# Mutations on a minibinder against an Eubacteriales DNA breaking-rejoining protein

The target is a DNA breaking-rejoining protein from Eubacteriales, and the sequence below may be only one domain of it.

Target: MQQIICKTGCIQSVGGAIDSTAAQYTITAHVKLYNAVQSARLTVVLQKNVQTWSGTWDDIFVFSAGGAGSAALAHEMRLSSGVYRAKIIADVYDPGGIRADTSTVYTAERIVS

Starting binder, 79 residues: MKNPKFKSSFLANAALVFRFESEEDRTAYLFVMEDENGLYALFSQEGKGTIPFSELEEDAREEIKRALREKGIENVRFN

In silico complex, binder last:
Amino acid sequence: MQQIICKTGCIQSVGGAIDSTAAQYTITAHVKLYNAVQSARLTVVLQKNVQTWSGTWDDIFVFSAGGAGSAALAHEMRLSSGVYRAKIIADVYDPGGIRADTSTVYTAERIVS
Amino acid sequence: MKNPKFKSSFLANAALVFRFESEEDRTAYLFVMEDENGLYALFSQEGKGTIPFSELEEDAREEIKRALREKGIENVRFN
């Protein structure tokens, strides 16, 4: 729900969410680069809070995709009761394959009953 | 994506996301975002990642445009 924008020299916007559909949840991520000659790779790590008092998060599932100038991906899955977030990692590459930038943001926490 | 049908939309961190279902293919999503030049959209199918709009079949392109019109969204650039 809350917008998370991590602006760097190459990344115009990056974000995502955990949303519900019928009996499942959809984890989404997107990134837009300033320069379309560059490419982006999104890595999304779905995490579940396992100890509320410590803020400890377990990695539940990981998925990724790339794109020229921008990228977006979504994954649907069932979630057990708990509190979840998605860590979204955006890596930016020049045409030669050298990483030009990286950014990490988190979705708002989602309570699953 | 063959013969998609727009089903729902939701907000996802400065993106409006449209959900499209198909009897023959996996669910797909259109992410509508704002950049410095206005509205920009990306199409992504579960399991395939981002798909350029020009590579979509005509029925998919038309359903996407219909969904945007239904939400009152105009002047969207596609990747």
């Amino acid at each position: 729900m809350q917008q998370i924008i991590c602006k760097t020299g190459c990344i115009q916007s990056v974000g995502g969410a955990i949303d519900s559909t019928a009996a499942q949840y959809t984890i989404t991520a997107h990134v837009k680069l300033y320069n379309a000659v560059q490419s982006a790779r999104l890595t999304v790590v779905l995490q579940k809070n396992v100890q509320t008092w410590s803020g400890t998060w377990d990695d539940i599932f990981v998925f990724s995709a790339g794109g020229a100038g921008s990228a977006a991906l979504a994954h649907e899955m069932r979630l057990s009761s708990g509190v979840y977030r998605a860590k979204i990692i955006a890596d930016v590459y020049d045409p030669g394959g050298i990483r030009a930038d990286t950014s990490t943001v988190y979705t708002a926490e989602r309570i699953v009953s | 994506m063959k013969n998609p049908k727009f089903k729902s939309s939701f907000l996802a961190n400065a993106a409006l996301v449209f959900r499209f279902e198909s009897e023959e293919d996996r669910t797909a999503y259109l992410f509508v975002m704002e950049d410095e030049n206005g509205l920009y959209a990306l199409f992504s199918q579960e399991g395939k990642g981002t798909i350029p709009f020009s590579e979509l079949e005509e029925d998919a392109r038309e359903e996407i445009k219909r969904a945007l019109r239904e939400k009152g969204i105009e002047n969207v650039r596609f990747n």

All structures and binding effects here are computed, not measured, and any of them could be wrong.

## 1. A12F

The first mutant replaced A12, on the binder's first strand, with phenylalanine. The baseline was the starting design, and the model could not place it on the target with any certainty, so A12 had no contacts to report.

Predicted engagement of the target by the A12F variant waned, and the baseline stayed as it was. F12 had no reliable placement either. A large aromatic ring is much bulkier than a methyl group and may not have fitted, but no contacts are there to confirm it.

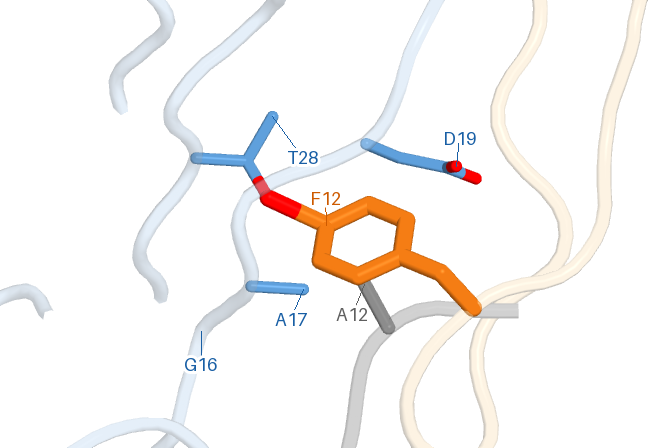
Close-up of A12F, old side chain gray and new one orange, with target residues G16, A17, D19 and T28 in blue. Only one of the repeated predictions is pictured each time, with dashes for its possible hydrogen bonds; the text counts only contacts that most of the models share.

## 2. D35E

This mutation sat in a loop of the binder and swapped aspartate for glutamate, keeping the negative charge and adding one carbon of length. D35 had no dependable contacts in the baseline.

Introducing D35E into the binder kept its predicted affinity for the target about the same, so the baseline was not replaced. The pose was still uncertain. The matching charge may be why so little changed.

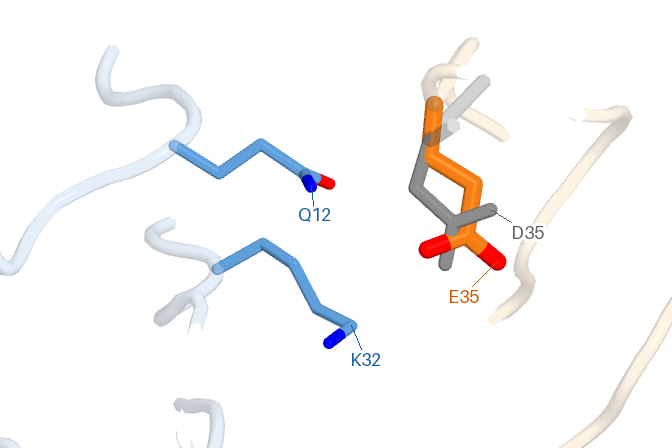
Close-up of D35E, with target residues Q12 and K32.

## 3. E46Y

E46 is another loop residue on the binder. The mutation traded its acid for a tyrosine, which is neutral, aromatic and larger. Again, the baseline gave no trustworthy contacts for the old residue.

If we introduced E46Y, what we saw was looser predicted binding, and the baseline was kept. Y46 came without a reliable pose, so the contacts don't explain the drop. The mutation changed charge and size together, and either could matter.

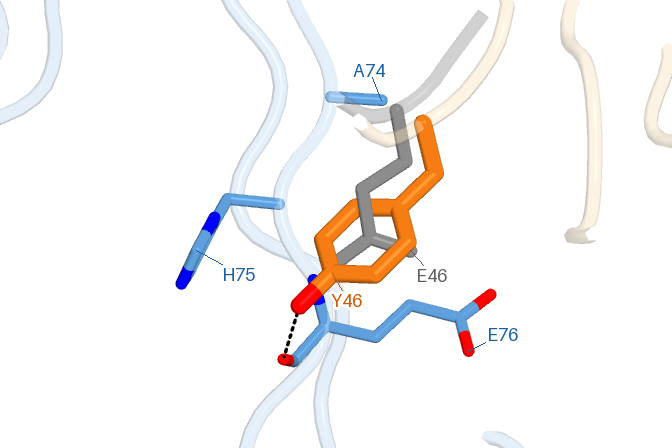
Close-up of E46Y, with target residues A74, H75 and E76.

## 4. E36L

Next to D35 in the same binder loop, E36 became leucine, which exchanged a charged side chain for a greasy one. The model had no settled position for E36 against the target.

E36L was worth a look, because it hardly moved predicted binding to the target. The baseline stood. L36 was no better placed than E36 had been, so this result says little about what the position does in a well-defined interface.

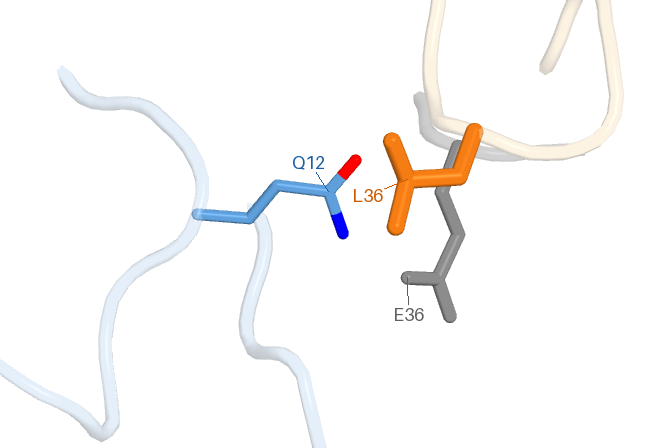
Close-up of E36L, with target residue Q12.

## 5. F31P

F31 lies on the binder's third strand. Here it became proline, losing the aromatic ring and gaining a side chain that loops back onto its own backbone. F31 had no firm contacts in the baseline.

Predicted engagement of the target by the F31P variant weakened, and the baseline carried on unchanged. No clear pose appeared. Proline has no backbone N–H to give to a neighboring strand, so it may have disturbed the binder's own sheet.

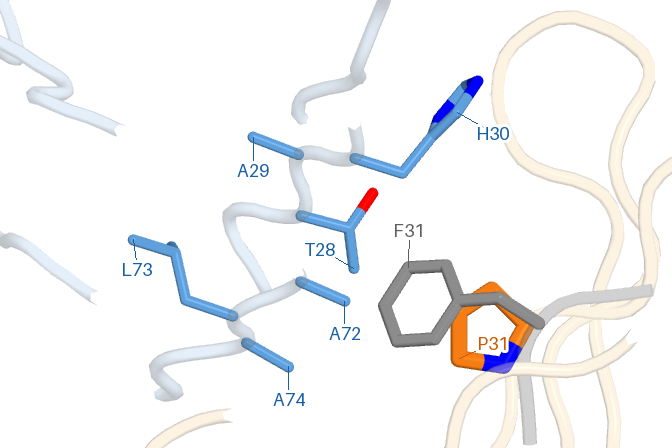
Close-up of F31P, with target residues T28, A29, H30, A72, L73 and A74.

## 6. R19Y

On the second strand of the binder, R19 was changed to tyrosine, replacing a long positive side chain with a neutral aromatic one. What R19 did at the interface was unknown, as the baseline still lacked a dependable pose.

Introducing R19Y into the binder lowered its predicted affinity for the target, so the baseline was retained. Y19 had no dependable contacts. The loss of positive charge is one possible cause, but nothing in the model ties it to a target residue.

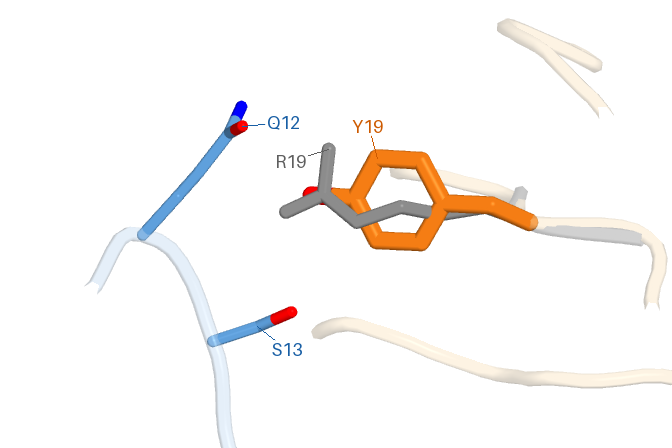
Close-up of R19Y, the old binder laid onto the new pose, with target residues Q12 and S13.

## 7. F31Y

This mutant returned to F31 on strand 3, this time with tyrosine. The ring stayed and a hydroxyl was added. As before, F31 had no reliably modelled partner on the target.

If we introduced F31Y, the prediction was looser binding, and the baseline did not change. The pose remained unclear. Since the ring was kept, the added polar group is the likelier problem, perhaps because this position prefers a fully nonpolar side chain.

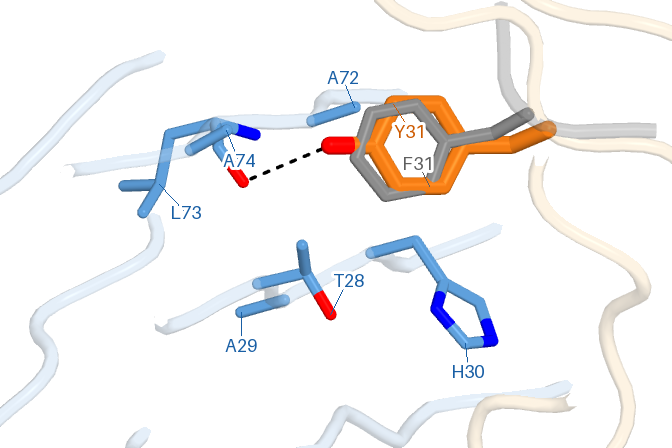
Close-up of F31Y, with target residues T28, A29, H30, A72, L73 and A74.

## 8. Y40K

Y40, on the binder's fourth strand, became lysine. That removed an aromatic ring and put a positive charge in its place. The baseline offered no confident contacts for Y40.

Y40K was worth a look, because it impaired predicted binding to the target. The baseline was kept. K40 had no well-supported contacts, so the loss of the ring and the new charge are both only candidate reasons.

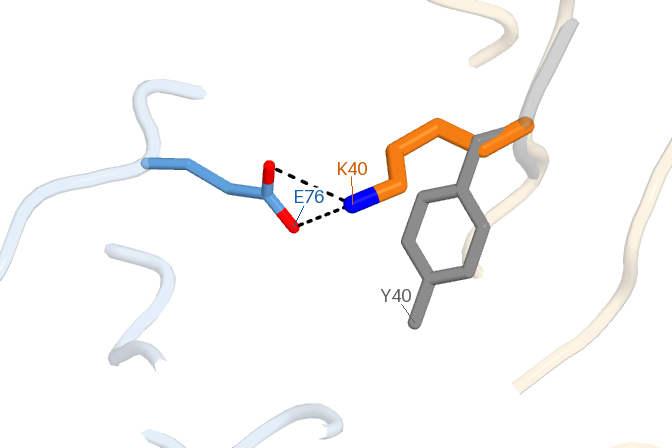
Close-up of Y40K, the old binder laid onto the new pose, with target residue E76.

## 9. S8E

Near the start of the binder's first strand, S8 was replaced by glutamate, a longer and negatively charged side chain. S8 had no reliable contacts in the baseline.

Predicted engagement of the target by the S8E variant intensified greatly, and this mutant became the new baseline. The model now gave a confident pose, with the E8 side chain hydrogen-bonded to the backbone of target A22 and resting against that residue. Glutamate's extra reach probably helps it get there.

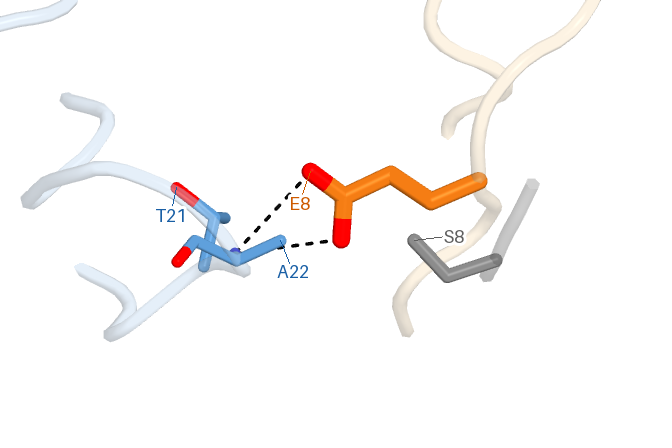
Close-up of S8E, with target residues T21 and A22.

## 10. L42F

With a defined pose, the old contacts could be read. L42, on the binder's fourth strand, lay against target residues S70, A71 and A72. The mutation replaced it with phenylalanine, also nonpolar but bulkier.

Introducing L42F into the binder sharply lowered its predicted affinity for the target, and S8E remained the baseline. The confident pose was lost. Both side chains are hydrophobic, so size or shape is the likelier cause: the ring may be too big against these small target residues.

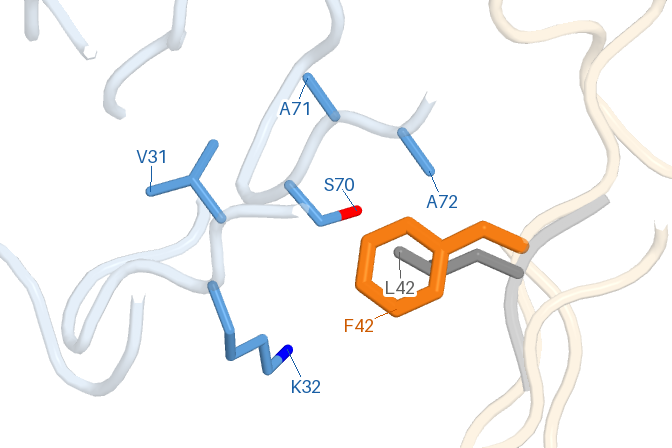
Close-up of L42F, with target residues V31, K32, S70, A71 and A72.

## 11. F10L

F10, on the binder's first strand, sat against D19, T21, T26 and T28 of the target. Leucine kept the position hydrophobic but took away the flat aromatic ring.

If we introduced F10L, what we saw was much looser predicted binding, so the baseline held. L10 had no confident contacts. Leucine is smaller than phenylalanine and probably cannot cover the same four residues.

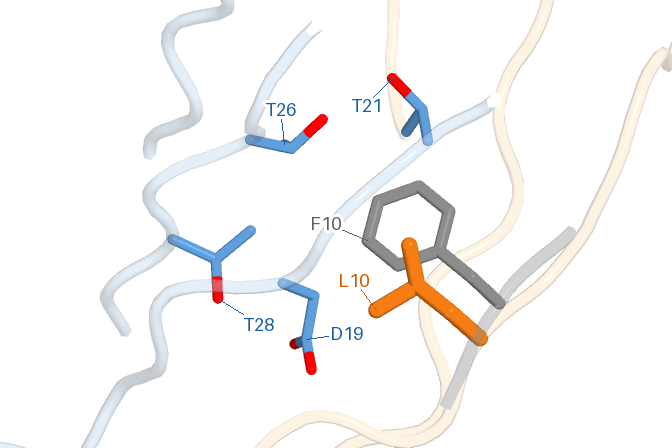
Close-up of F10L, with target residues D19, T21, T26 and T28.

## 12. F10N

The same binder residue, with the same four target neighbors, was next changed to asparagine, which is small and polar.

F10N was worth a look, because it badly impaired predicted binding to the target. The baseline was unchanged, and the mutant had no trustworthy pose. Like leucine, asparagine lacks the broad aromatic surface, which is probably what the position needs.

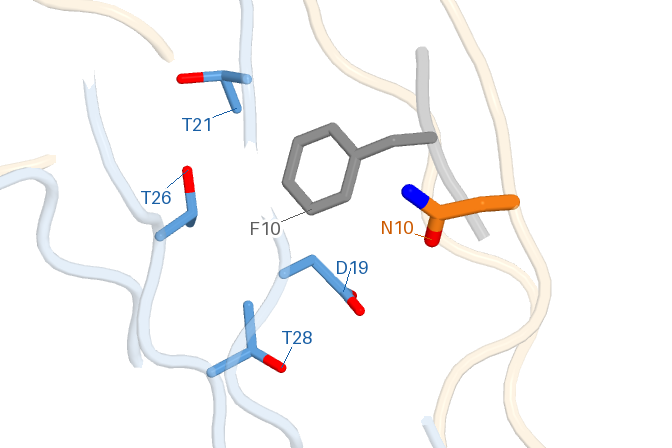
Close-up of F10N, with target residues D19, T21, T26 and T28.

## 13. N13T

N13 is in the loop after the binder's first strand. In the baseline its side chain hydrogen-bonded to the backbone of target Q3 and touched that residue. The mutation put threonine there, still polar but shorter.

Predicted engagement of the target by the N13T variant dropped steeply, and the baseline stayed. The pose became uncertain and the Q3 contact could no longer be counted on. Threonine's hydroxyl can hydrogen-bond too, but it may not reach as far as asparagine's amide.

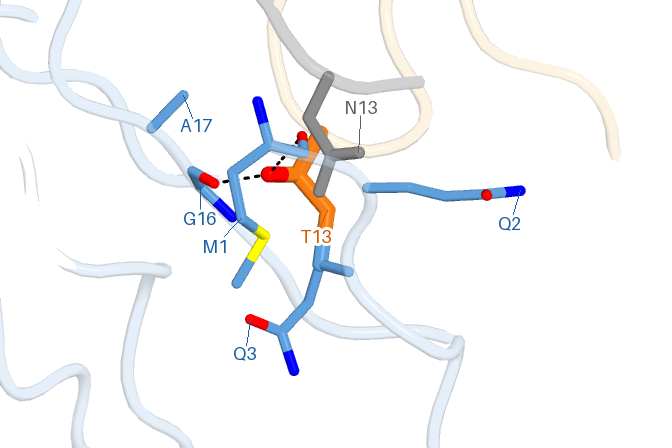
Close-up of N13T, with target residues M1, Q2, Q3, G16 and A17.

## 14. A12M

In the new baseline, A12 made only slight contact with target A17, D19 and T28. This mutation gave it methionine, a long, flexible, nonpolar side chain.

Introducing A12M into the binder greatly lowered its predicted affinity for the target, leaving the baseline in place. M12 had no confident pose. As with phenylalanine here, the extra hydrophobic bulk may have been too much for the space.

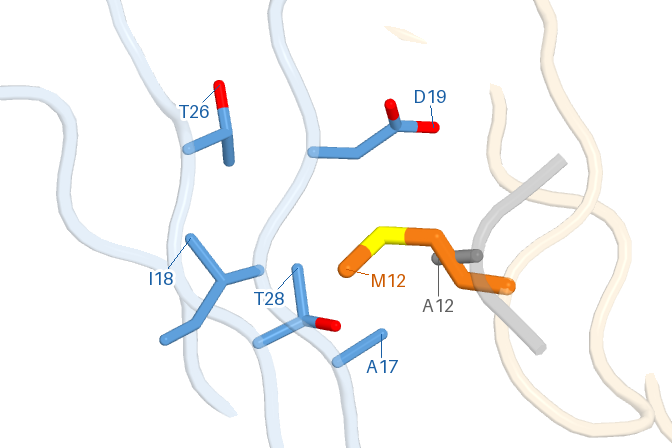
Close-up of A12M, with target residues A17, I18, D19, T26 and T28.

## 15. N79Q

N79, the binder's last residue, had no lasting contact with the target. Glutamine keeps the same amide group and adds one carbon.

If we introduced N79Q, what we saw was tighter predicted binding, and the mutant, carrying S8E as well, became the baseline. Q79 only grazed K32 and S70, and binder T50 now rested against target A71. The longer side chain may explain the grazing contact, but such light touches don't fully account for the gain.

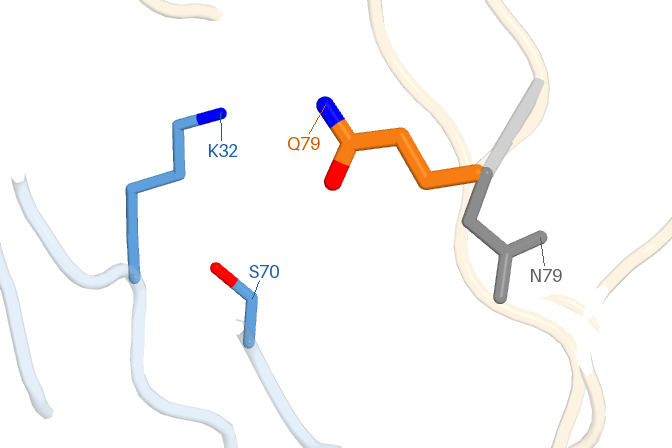
Close-up of N79Q, with target residues K32 and S70.

## 16. A12S

Position 12 came up once more, with A12 still lightly touching target A17, D19 and T28. Serine is only slightly larger than alanine, but it carries a hydroxyl.

A12S was worth a look, because it strongly improved predicted binding to the target, and it joined S8E and N79Q in the baseline. S12 hydrogen-bonded to D19 and T28 and sat against T28. Elsewhere, binder E36 gained a hydrogen bond to target Q12, while Y29 lost one to E76. A small polar group probably suits this spot.

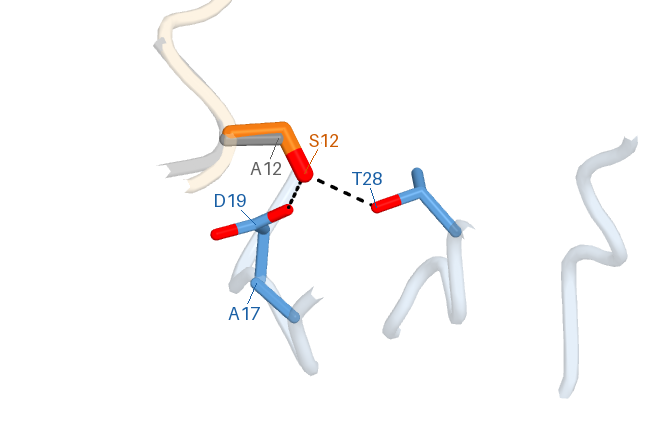
Close-up of A12S, with target residues A17, D19 and T28.

## The best design and what this target wants

The best-ranked design carried S8E, N79Q and A12S, and was predicted to be far better than the start.

Final binder: MKNPKFKESFLSNAALVFRFESEEDRTAYLFVMEDENGLYALFSQEGKGTIPFSELEEDAREEIKRALREKGIENVRFQ

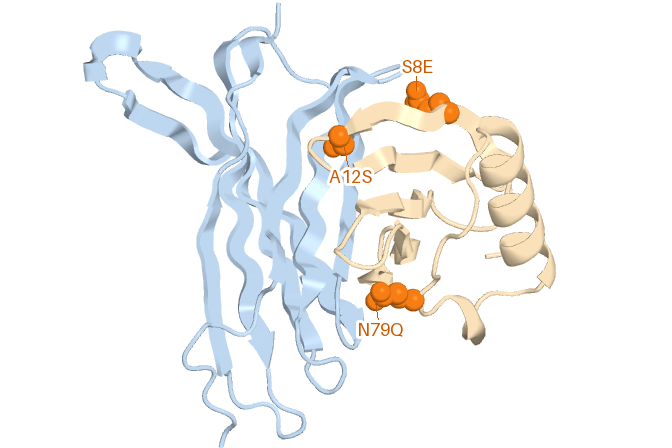
The whole final complex, target pale blue and binder pale orange, with the side chains that differ from the start as orange spheres.

The predictions favor a first strand that does much of the work. Position 10 wants phenylalanine against D19, T21, T26 and T28, since both leucine and asparagine failed there in the model. Position 12 wants something small and polar: serine gained, while phenylalanine and methionine lost. Position 8 favors glutamate reaching the A22 backbone, although it also sits near the target's E76, a like charge that may cost something.

On the other strands, keep F31 against T28, A72, L73 and A74, as proline and tyrosine both ranked worse. Keep a leucine at 42 for the small residues S70 to A72. Y40 lies against K32 in the final model, so a lysine there would bring two positive charges together. D35 forms a salt bridge with K32, and glutamate was tolerated there, though only tested before the pose was clear.

In the loop, asparagine at 13 is favored over threonine, but its modelled partner shifted from Q3 to G16, so the reason is unsettled. Avoid added bulk at 12 and 42, and extra positive charge near K32.